# Nanobody mutations against an OmpA family protein

The target is an OmpA family protein from Bacteroidota, possibly a single domain of it.

Target sequence: MAKRIFESGSAAILPASVPELKKALLTLKNNVNMGMEIRGHTDDVGTEKYNLALSEARAKAVYDYLVSGGIEPSRLSYTGMGETQPIADNNTPEGRKQNRRTEFKVIAN

Starting nanobody (VHH), numbered sequentially like the target: QVQLVETGGGLVQPGGSLKLSCAASGSISDFDELGWYRQAPGKQRELVATMKRDGSTNSEDSVKGRFTISRDNAKNTVYLQMNSLKPEDTAVYYCNAALIGLFRVFYWGQGTQVTVSS

Modelled complex:
């Protein structure tokens, strides 16, 4: 079963995604010069304005989790990309699922 | 921690060829996907070509038949062979390595400039 990070239409982090967030937290703790940009993405269902806000709130939720776990805020940033950066075809359910994603973009240490 | 460094960019005439290289400081065989992206002035970064762990490739329609992604695992290097270059191929080209799970984790190079003179 594919796990989701957030509840549908929400920035609330699902308990099932916490193990993966703990892995990210540990990686950042073990690599003190590493930074990460957290990017939220949606598919194209809904308005662009709604999707931008949702994706940003989701990226912020991940950011807040990592900061609360002890990561210095200056090592992290977050951005909502909305629907502007598709990686798959929004005209198929499978493509929309791939576009609904959260990315960690590693910044060189 | 993996660093990616692109080389091989430069100025080339329309119709010419270039081969870009992306040297990794660690093993590229550990990644789920390797790729090349490009960003022209005033445009968003776009996919050019990717290669999955199993060797299968995918390319943007506008570069199919002209650009080929390849790799050399022993040298930890990813390549982009670019043939029949056009002015619209002018961009900064970025190497990318990705781990794909619940989150996608991307490592990016600094980019190399390709300029196709008109």
């Amino acid at each position: 079963m594919a796990k989701r990070i957030f509840e549908s239409g929400s920035a609330a982090i699902l308990p099932a995604s916490v193990p993966e967030l703990k892995k990210a937290l540990l990686t950042l703790k073990n690599n003190v010069n590493m930074g990460m940009e957290i990017r939220g993405h949606t598919d194209d269902v809904g308005t662009e304005k709604y999707n931008l806000a949702l994706s940003e709130a989701r990226a912020k939720a991940v950011y807040d989790y990592l900061v609360s776990g002890g990561i210095e805020p200056s090592r992290l940033s977050y951005t909502g990309m909305g629907e502007t950066q598709p990686i798959a075809d929004n005209n198929t359910p499978e493509g929309r699922k791939q576009n609904r994603r959260t990315e960690f973009k590693v910044i060189a240490n | 921690q993996v660093q990616l460094v692109e080389t091989g960019g430069g100025l080339v005439q329309p119709g010419g060829s270039l081969k870009l290289s992306c040297a990794a400081s660690g093993s590229i065989s550990d990644f789920d996907e390797l790729g090349w992206y490009r960003q022209a002035p005033g445009k968003q970064r776009e996919l050019v070509a990717t290669m999955k762990r199993d060797g299968s490739t995918n390319s943007e329609d506008s570069v199919k038949g002209r650009f080929t992604i390849s790799r050399d695992n022993a040298k930890n290097t990813v390549y982009l062979q670019m043939n029949s270059l056009k002015p619209e191929d002018t961009a900064v080209y970025y190497c990318n390595a990705a781990l794909i799970g619940l989150f996608r984790v991307f490592y990016w190079g600094q980019g190399t400039q390709v300029t196709v003179s008109s």

All structures and changes in binding described here come from computation, not from measurement.

## 1. Y107L

What verdict would you give Y107L, in the binder's CDR3 loop, for predicted binding to the target?

Unfavourable; predicted binding goes down. The mutation trades an aromatic ring and its hydroxyl for a smaller, branched side chain. Neither version can be placed reliably on the target, so the drop cannot be traced to a contact. The starting nanobody remains the baseline.

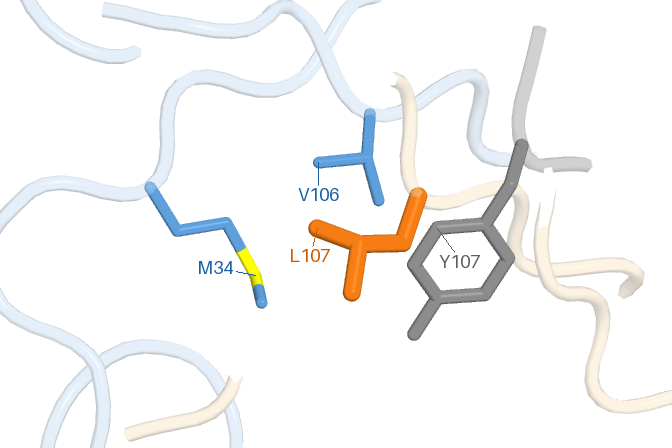
Y107L is shown with target M34 and V106; in the close-ups, the old side chain is gray, the new one orange and the target's residues blue. Only one of the repeated predictions is pictured each time, with dashes for its possible hydrogen bonds; the text follows the consensus of the predictions, so the two can differ.

## 2. Y107F

Is the Y107F variant predicted to lose affinity for the target?

Yes, modelled affinity is lost. Phenylalanine keeps the CDR3 ring and removes only its hydroxyl. Tyrosine has now outperformed both replacements, which may mean that the hydroxyl is useful, but the binder's position is too uncertain to identify a partner for it.

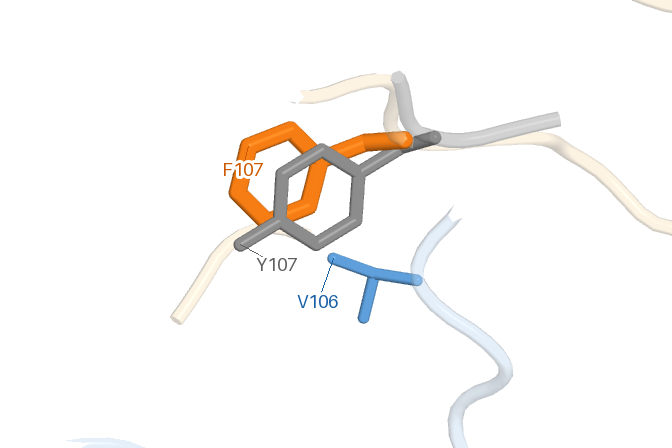
Y107F is shown with target V106.

## 3. F103H

You need a binder predicted to be at least as good as the baseline. Does the F103H variant clear that bar?

No, it falls short. Histidine puts a smaller, more polar ring at this CDR3 position. A loss of hydrophobic surface could be responsible, though neither design has a dependable binding mode against which to check that idea.

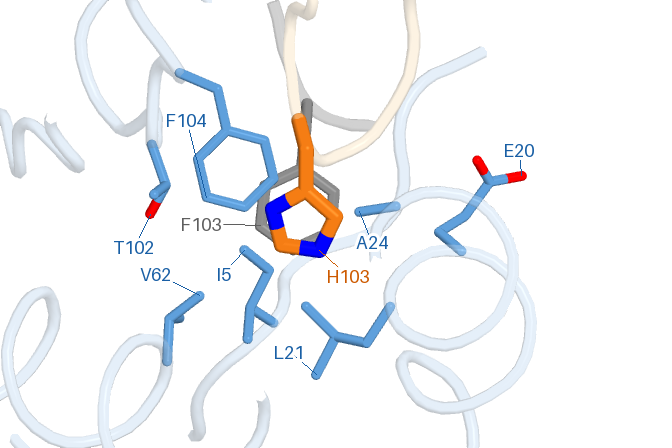
F103H is shown with target I5, E20, L21, A24, V62, T102 and F104.

## 4. R104K

Does R104K, also in CDR3, compromise predicted binding relative to the baseline?

Yes, it compromises it. Lysine preserves the positive charge but lacks arginine's flat guanidinium group, which can donate several hydrogen bonds. Charge alone therefore seems insufficient here, although the docking stays unresolved with either residue.

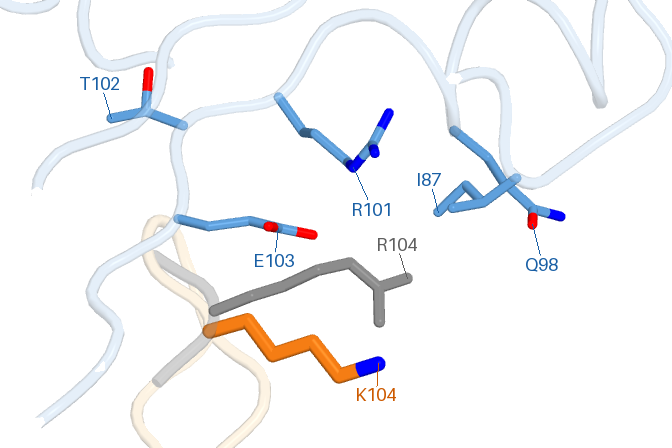
R104K is shown with target I87, Q98, R101, T102 and E103.

## 5. F103R

How would you judge F103R for predicted binding?

Unfavourable; computed binding declines. A hydrophobic ring gives way to a long, charged side chain that is costly to bury. Like histidine, arginine makes this position more polar and fares worse, but there is no trustworthy interface to explain why.

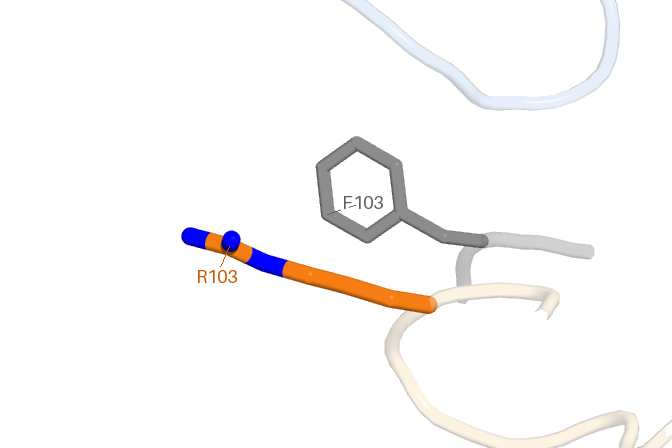
F103R is shown with the old binder laid onto the new pose, and no target residue is close enough to be drawn.

## 6. L102E

Is the L102E variant expected to lose affinity?

Yes, predicted affinity falls. The mutation replaces a nonpolar CDR3 side chain with a negatively charged one. The model cannot settle on a placement for either design, so contacts offer no explanation.

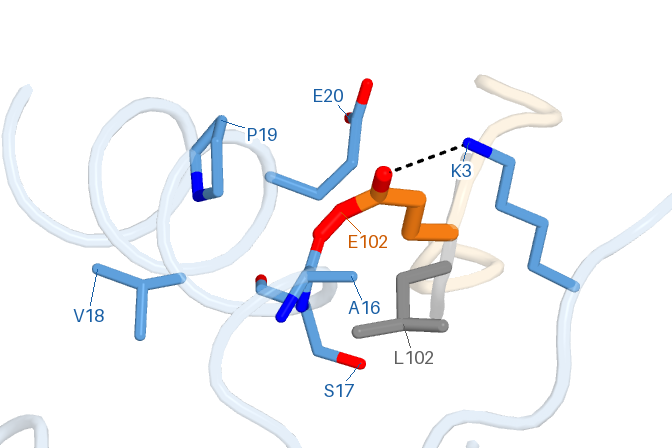
L102E is shown with target K3, A16, S17, V18, P19 and E20, with the old binder laid onto the new pose.

## 7. R104Q

Does the R104Q variant at least equal the baseline in predicted binding?

No, it falls below it. Glutamine can still form hydrogen bonds, but it is shorter than arginine and uncharged. How the nanobody meets the target remains unclear, and the result suggests only that polarity is no substitute for arginine.

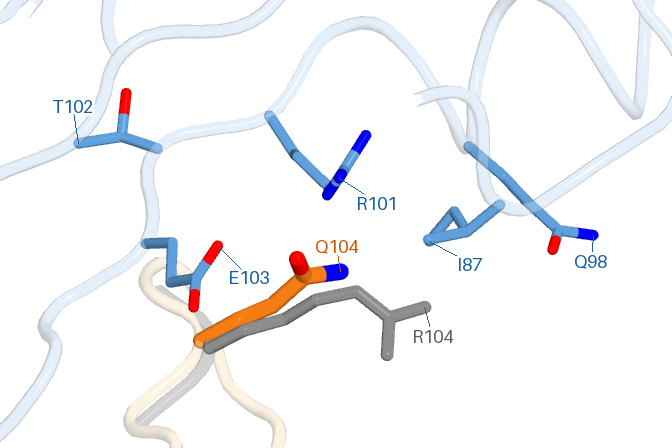
R104Q is shown with target I87, Q98, R101, T102 and E103.

## 8. R104G

Does R104G weaken modelled binding relative to the baseline?

Yes, it weakens it. Glycine removes the side chain and makes the backbone more flexible. Arginine has now beaten a charged, a polar and a minimal replacement, though none of these comparisons rests on a reliable complex. The starting sequence is still the baseline.

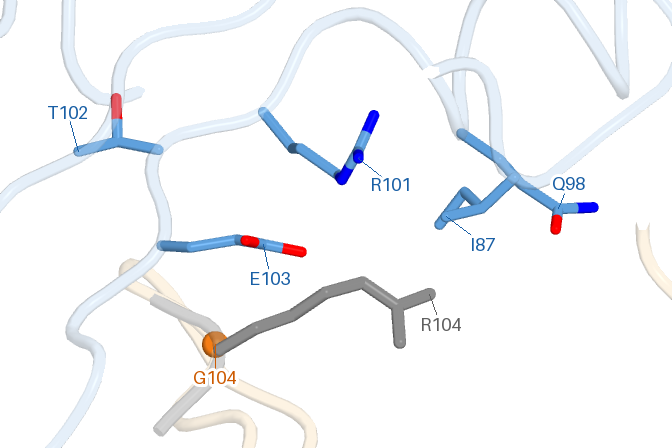
R104G is shown with target I87, Q98, R101, T102 and E103.

## 9. F106L

What verdict would you give F106L, in CDR3, for predicted binding?

Favourable; predicted binding goes up by a large margin. With phenylalanine the binder has no settled position, whereas with leucine it docks in a defined way. Binder L106 rests against target E103, and its backbone forms hydrogen bonds with the backbones of target F104 and V106.

All of these target residues lie in a β-strand, so CDR3 appears to pair with it as a neighbouring strand would. The smaller leucine plausibly allows a close approach that the rigid ring hinders. F106L is carried forward in the new baseline.

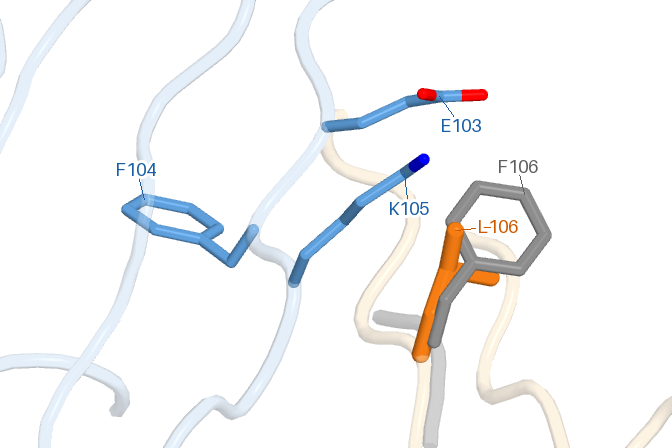
F106L is shown with target E103, F104 and K105.

## 10. F103L

Is the F103L variant predicted to lose affinity for the target?

Yes, computed affinity is lost. In the baseline, binder F103 nestles among target I5, E20, L21, V62, T102 and F104, a largely hydrophobic pocket between helix and strand. Leucine gives up the packing against E20 and V62.

Its backbone gains a hydrogen bond to target E20, and binder L102 picks up target A2 and R4, yet these additions do not compensate. The pocket probably needs more bulk than leucine provides, so F103 stays.

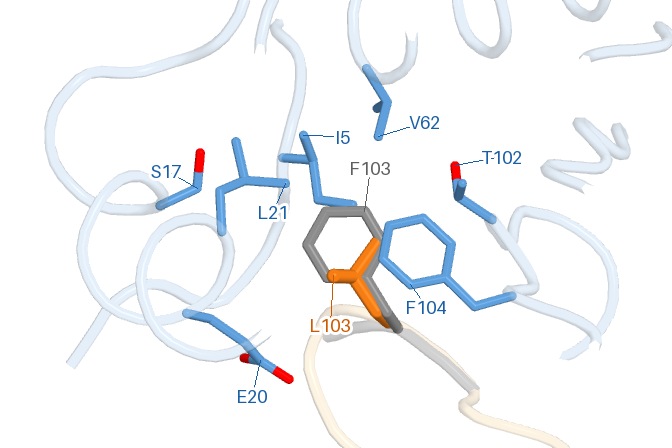
F103L is shown with target I5, S17, E20, L21, V62, T102 and F104.

## 11. L106R

You want predicted binding no weaker than the baseline's. Does the L106R variant meet that standard?

No, it falls far short. Leucine's packing on target E103 and its backbone bonds to target F104 and V106 give way to a complex that can no longer be placed with confidence. Arginine might seem a natural partner for E103, but target K105 is also close along the strand. Excess length or an awkwardly placed charge may disrupt the pairing.

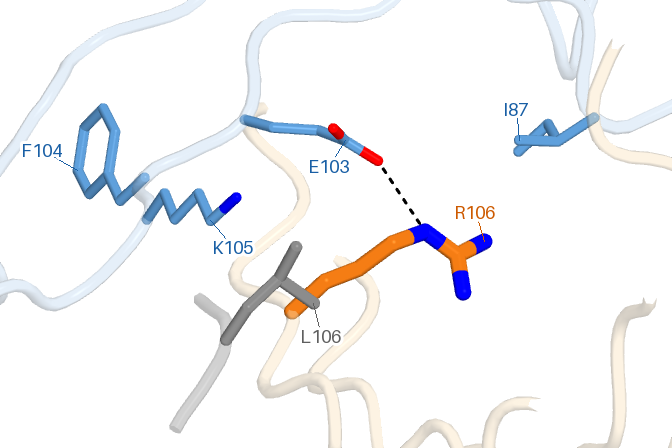
L106R is shown with target I87, E103, F104 and K105.

## 12. F103Y

Does F103Y compromise predicted binding relative to the baseline?

No, it's an improvement. Tyrosine keeps the ring's contacts with target I5, E20, L21, T102 and F104, loses the one with V62, and gains a hydrogen bond from its backbone to E20.

Leucine makes that same bond and fares worse, so the bond alone cannot account for the gain. The likelier advantage is an aromatic ring that fills the pocket while offering a polar tip. F103Y joins F106L in the baseline.

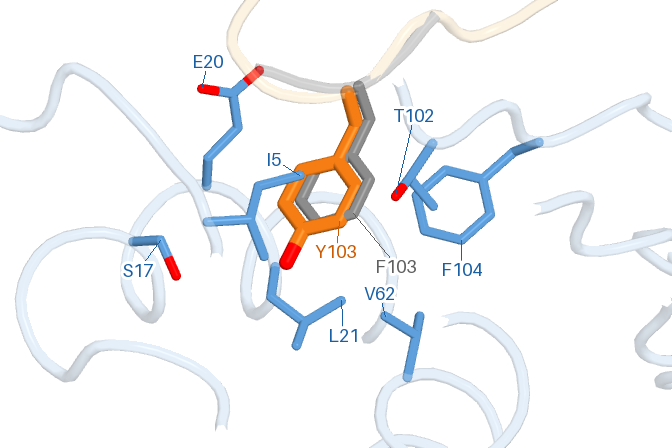
F103Y is shown with target I5, S17, E20, L21, V62, T102 and F104.

## 13. L106W

How would you rate L106W for predicted binding to the target?

Strongly unfavourable; modelled binding drops steeply. Tryptophan retains the packing on target E103 and the backbone bonds to target F104 and V106, and binder L102 even gains a contact with target I5.

The contacts therefore do not explain the loss. Since phenylalanine, arginine and tryptophan all do far worse than leucine here, a reasonable inference is that larger side chains fit poorly beside the strand. L106 stays.

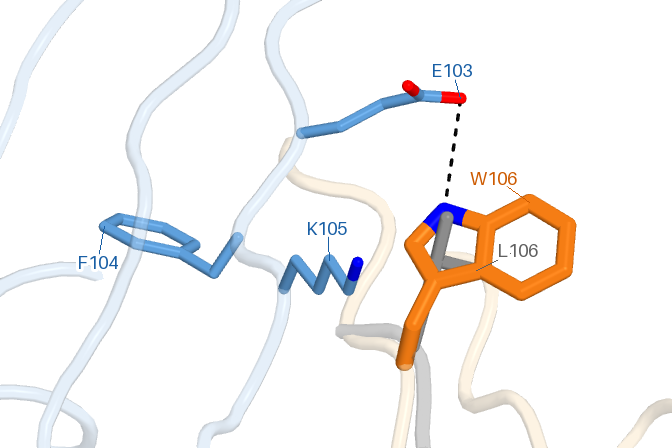
L106W is shown with target E103, F104 and K105.

## 14. R53K

Is the R53K variant, altered in CDR2, expected to lose affinity?

No, predicted affinity is essentially preserved. Neither arginine nor lysine makes a lasting contact with the target at this position, and the charge is unchanged. A conservative swap away from the interface would be expected to matter little. With no clear gain, the baseline keeps R53.

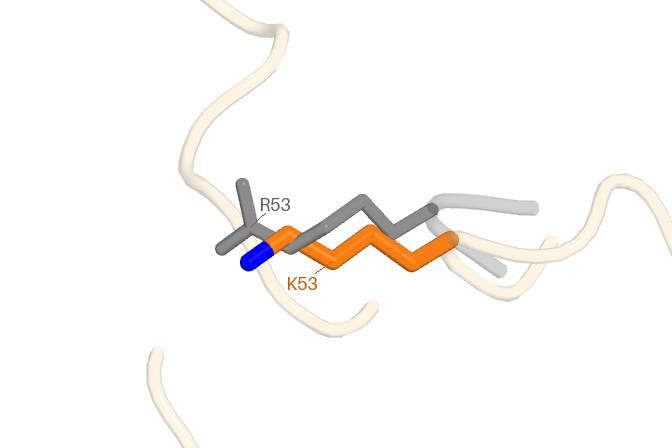
R53K is shown with no target residue close enough to be drawn.

## 15. L102E on the current baseline

With F103Y and F106L in place, does the L102E variant reach the baseline's predicted binding?

No, it misses by a wide margin. Binder L102 lies against target A2, K3, R4, S17 and E20, with a backbone hydrogen bond to E20. Glutamate keeps that bond and touches K3, S17 and E20, but loses A2 and R4.

It also brings a negative charge close to that of target E20, and it forms no salt bridge with K3 or R4. Repulsion and reduced packing probably both contribute. Leucine is retained.

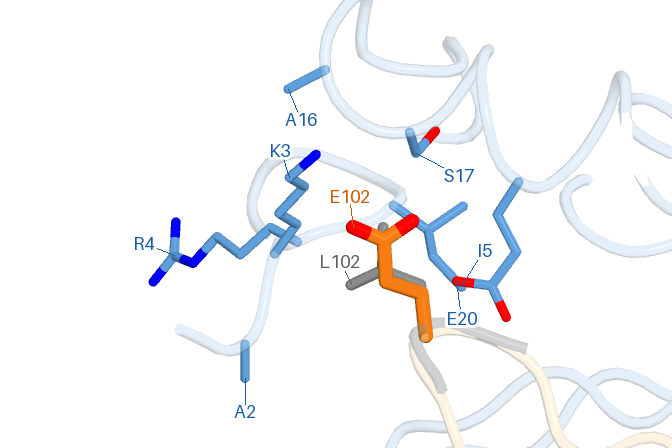
L102E is shown with target A2, K3, R4, I5, A16, S17 and E20.

## 16. Y103V

Does Y103V impair predicted binding relative to the baseline?

Yes, it impairs it. Valine touches only target T102 and F104, giving up tyrosine's packing on I5, E20 and L21 and the backbone hydrogen bond to E20. It seems too short to reach from the target's strand across to its helix. As with leucine, being hydrophobic is not enough, and Y103 stays.

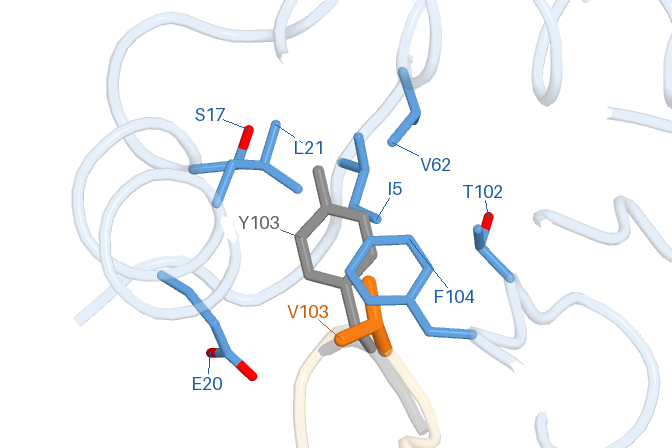
Y103V is shown with target I5, S17, E20, L21, V62, T102 and F104.

## 17. A98V

What verdict would you give A98V, early in CDR3, for predicted binding?

Favourable; computed binding goes up. Neither alanine nor valine touches the target consistently. Elsewhere in the loop, binder L102 gains packing on target I5, while binder V105 loses its contact with target F104.

The effect appears indirect: a β-branched valine may steady or slightly reposition CDR3. The new I5 contact is unlikely to be the whole explanation, since it also appears with L106W. A98V is carried forward.

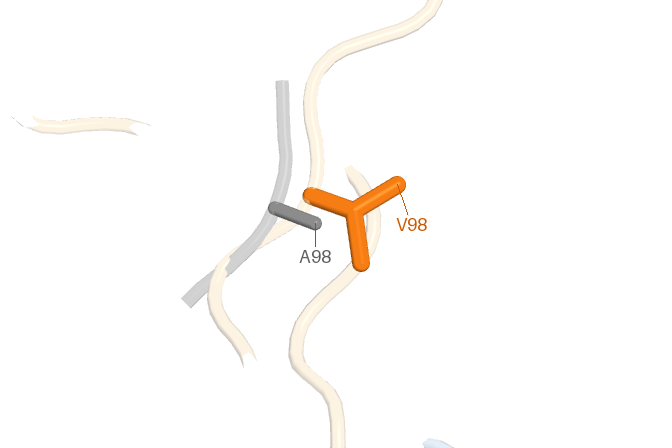
A98V is shown with no target residue close enough to be drawn.

## The best design

The best design combines A98V, F103Y and F106L. It is predicted to bind far better than the starting nanobody, and its interface is modelled with confidence.

Final sequence: QVQLVETGGGLVQPGGSLKLSCAASGSISDFDELGWYRQAPGKQRELVATMKRDGSTNSEDSVKGRFTISRDNAKNTVYLQMNSLKPEDTAVYYCNAVLIGLYRVLYWGQGTQVTVSS

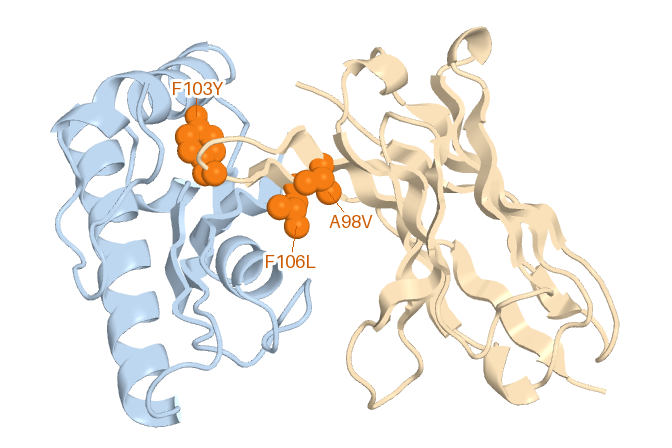
The whole final complex is shown with the target in pale blue, the binder in pale orange and the side chains that differ from the start as orange spheres.

## What this target wants from a binder

The predictions favour a CDR3 that runs alongside the target's strand from R101 to V106. Binder R104 forms backbone hydrogen bonds with target T102 and F104, and binder L106 continues the pairing with target F104 and V106. At binder position 106, compact, nonpolar leucine is preferred, while aromatic rings and arginine are best avoided.

Binder position 103 favours a large aromatic side chain, with tyrosine the best of those tried. In the final model it packs among target I5, E20, L21, A24, T102 and F104, and its hydroxyl hydrogen-bonds to the backbone of E20 and A24. Smaller aliphatic residues do worse. Beside it, position 102 favours leucine, which covers target A2 through I5 as well as S17 and E20. A negative charge this close to E20 should be avoided.

Arginine is favoured at binder position 104, where it forms a salt bridge with target E103 despite lying near positively charged target R101. Tyrosine is favoured at binder position 107, against target V106. Both preferences are less certain, because the alternatives were tried only before a reliable binding mode emerged.

The framework contributes at the edges: binder Q1 touches target N31, M34 and N109, the backbone of binder V2 bonds to N109, and binder W108 packs on target K105. Binder R45 also lies near K105, a possible repulsion that remains untested. Away from the contact surface, the predictions favour valine over alanine at binder position 98, probably because it supports the loop that carries most of the interface.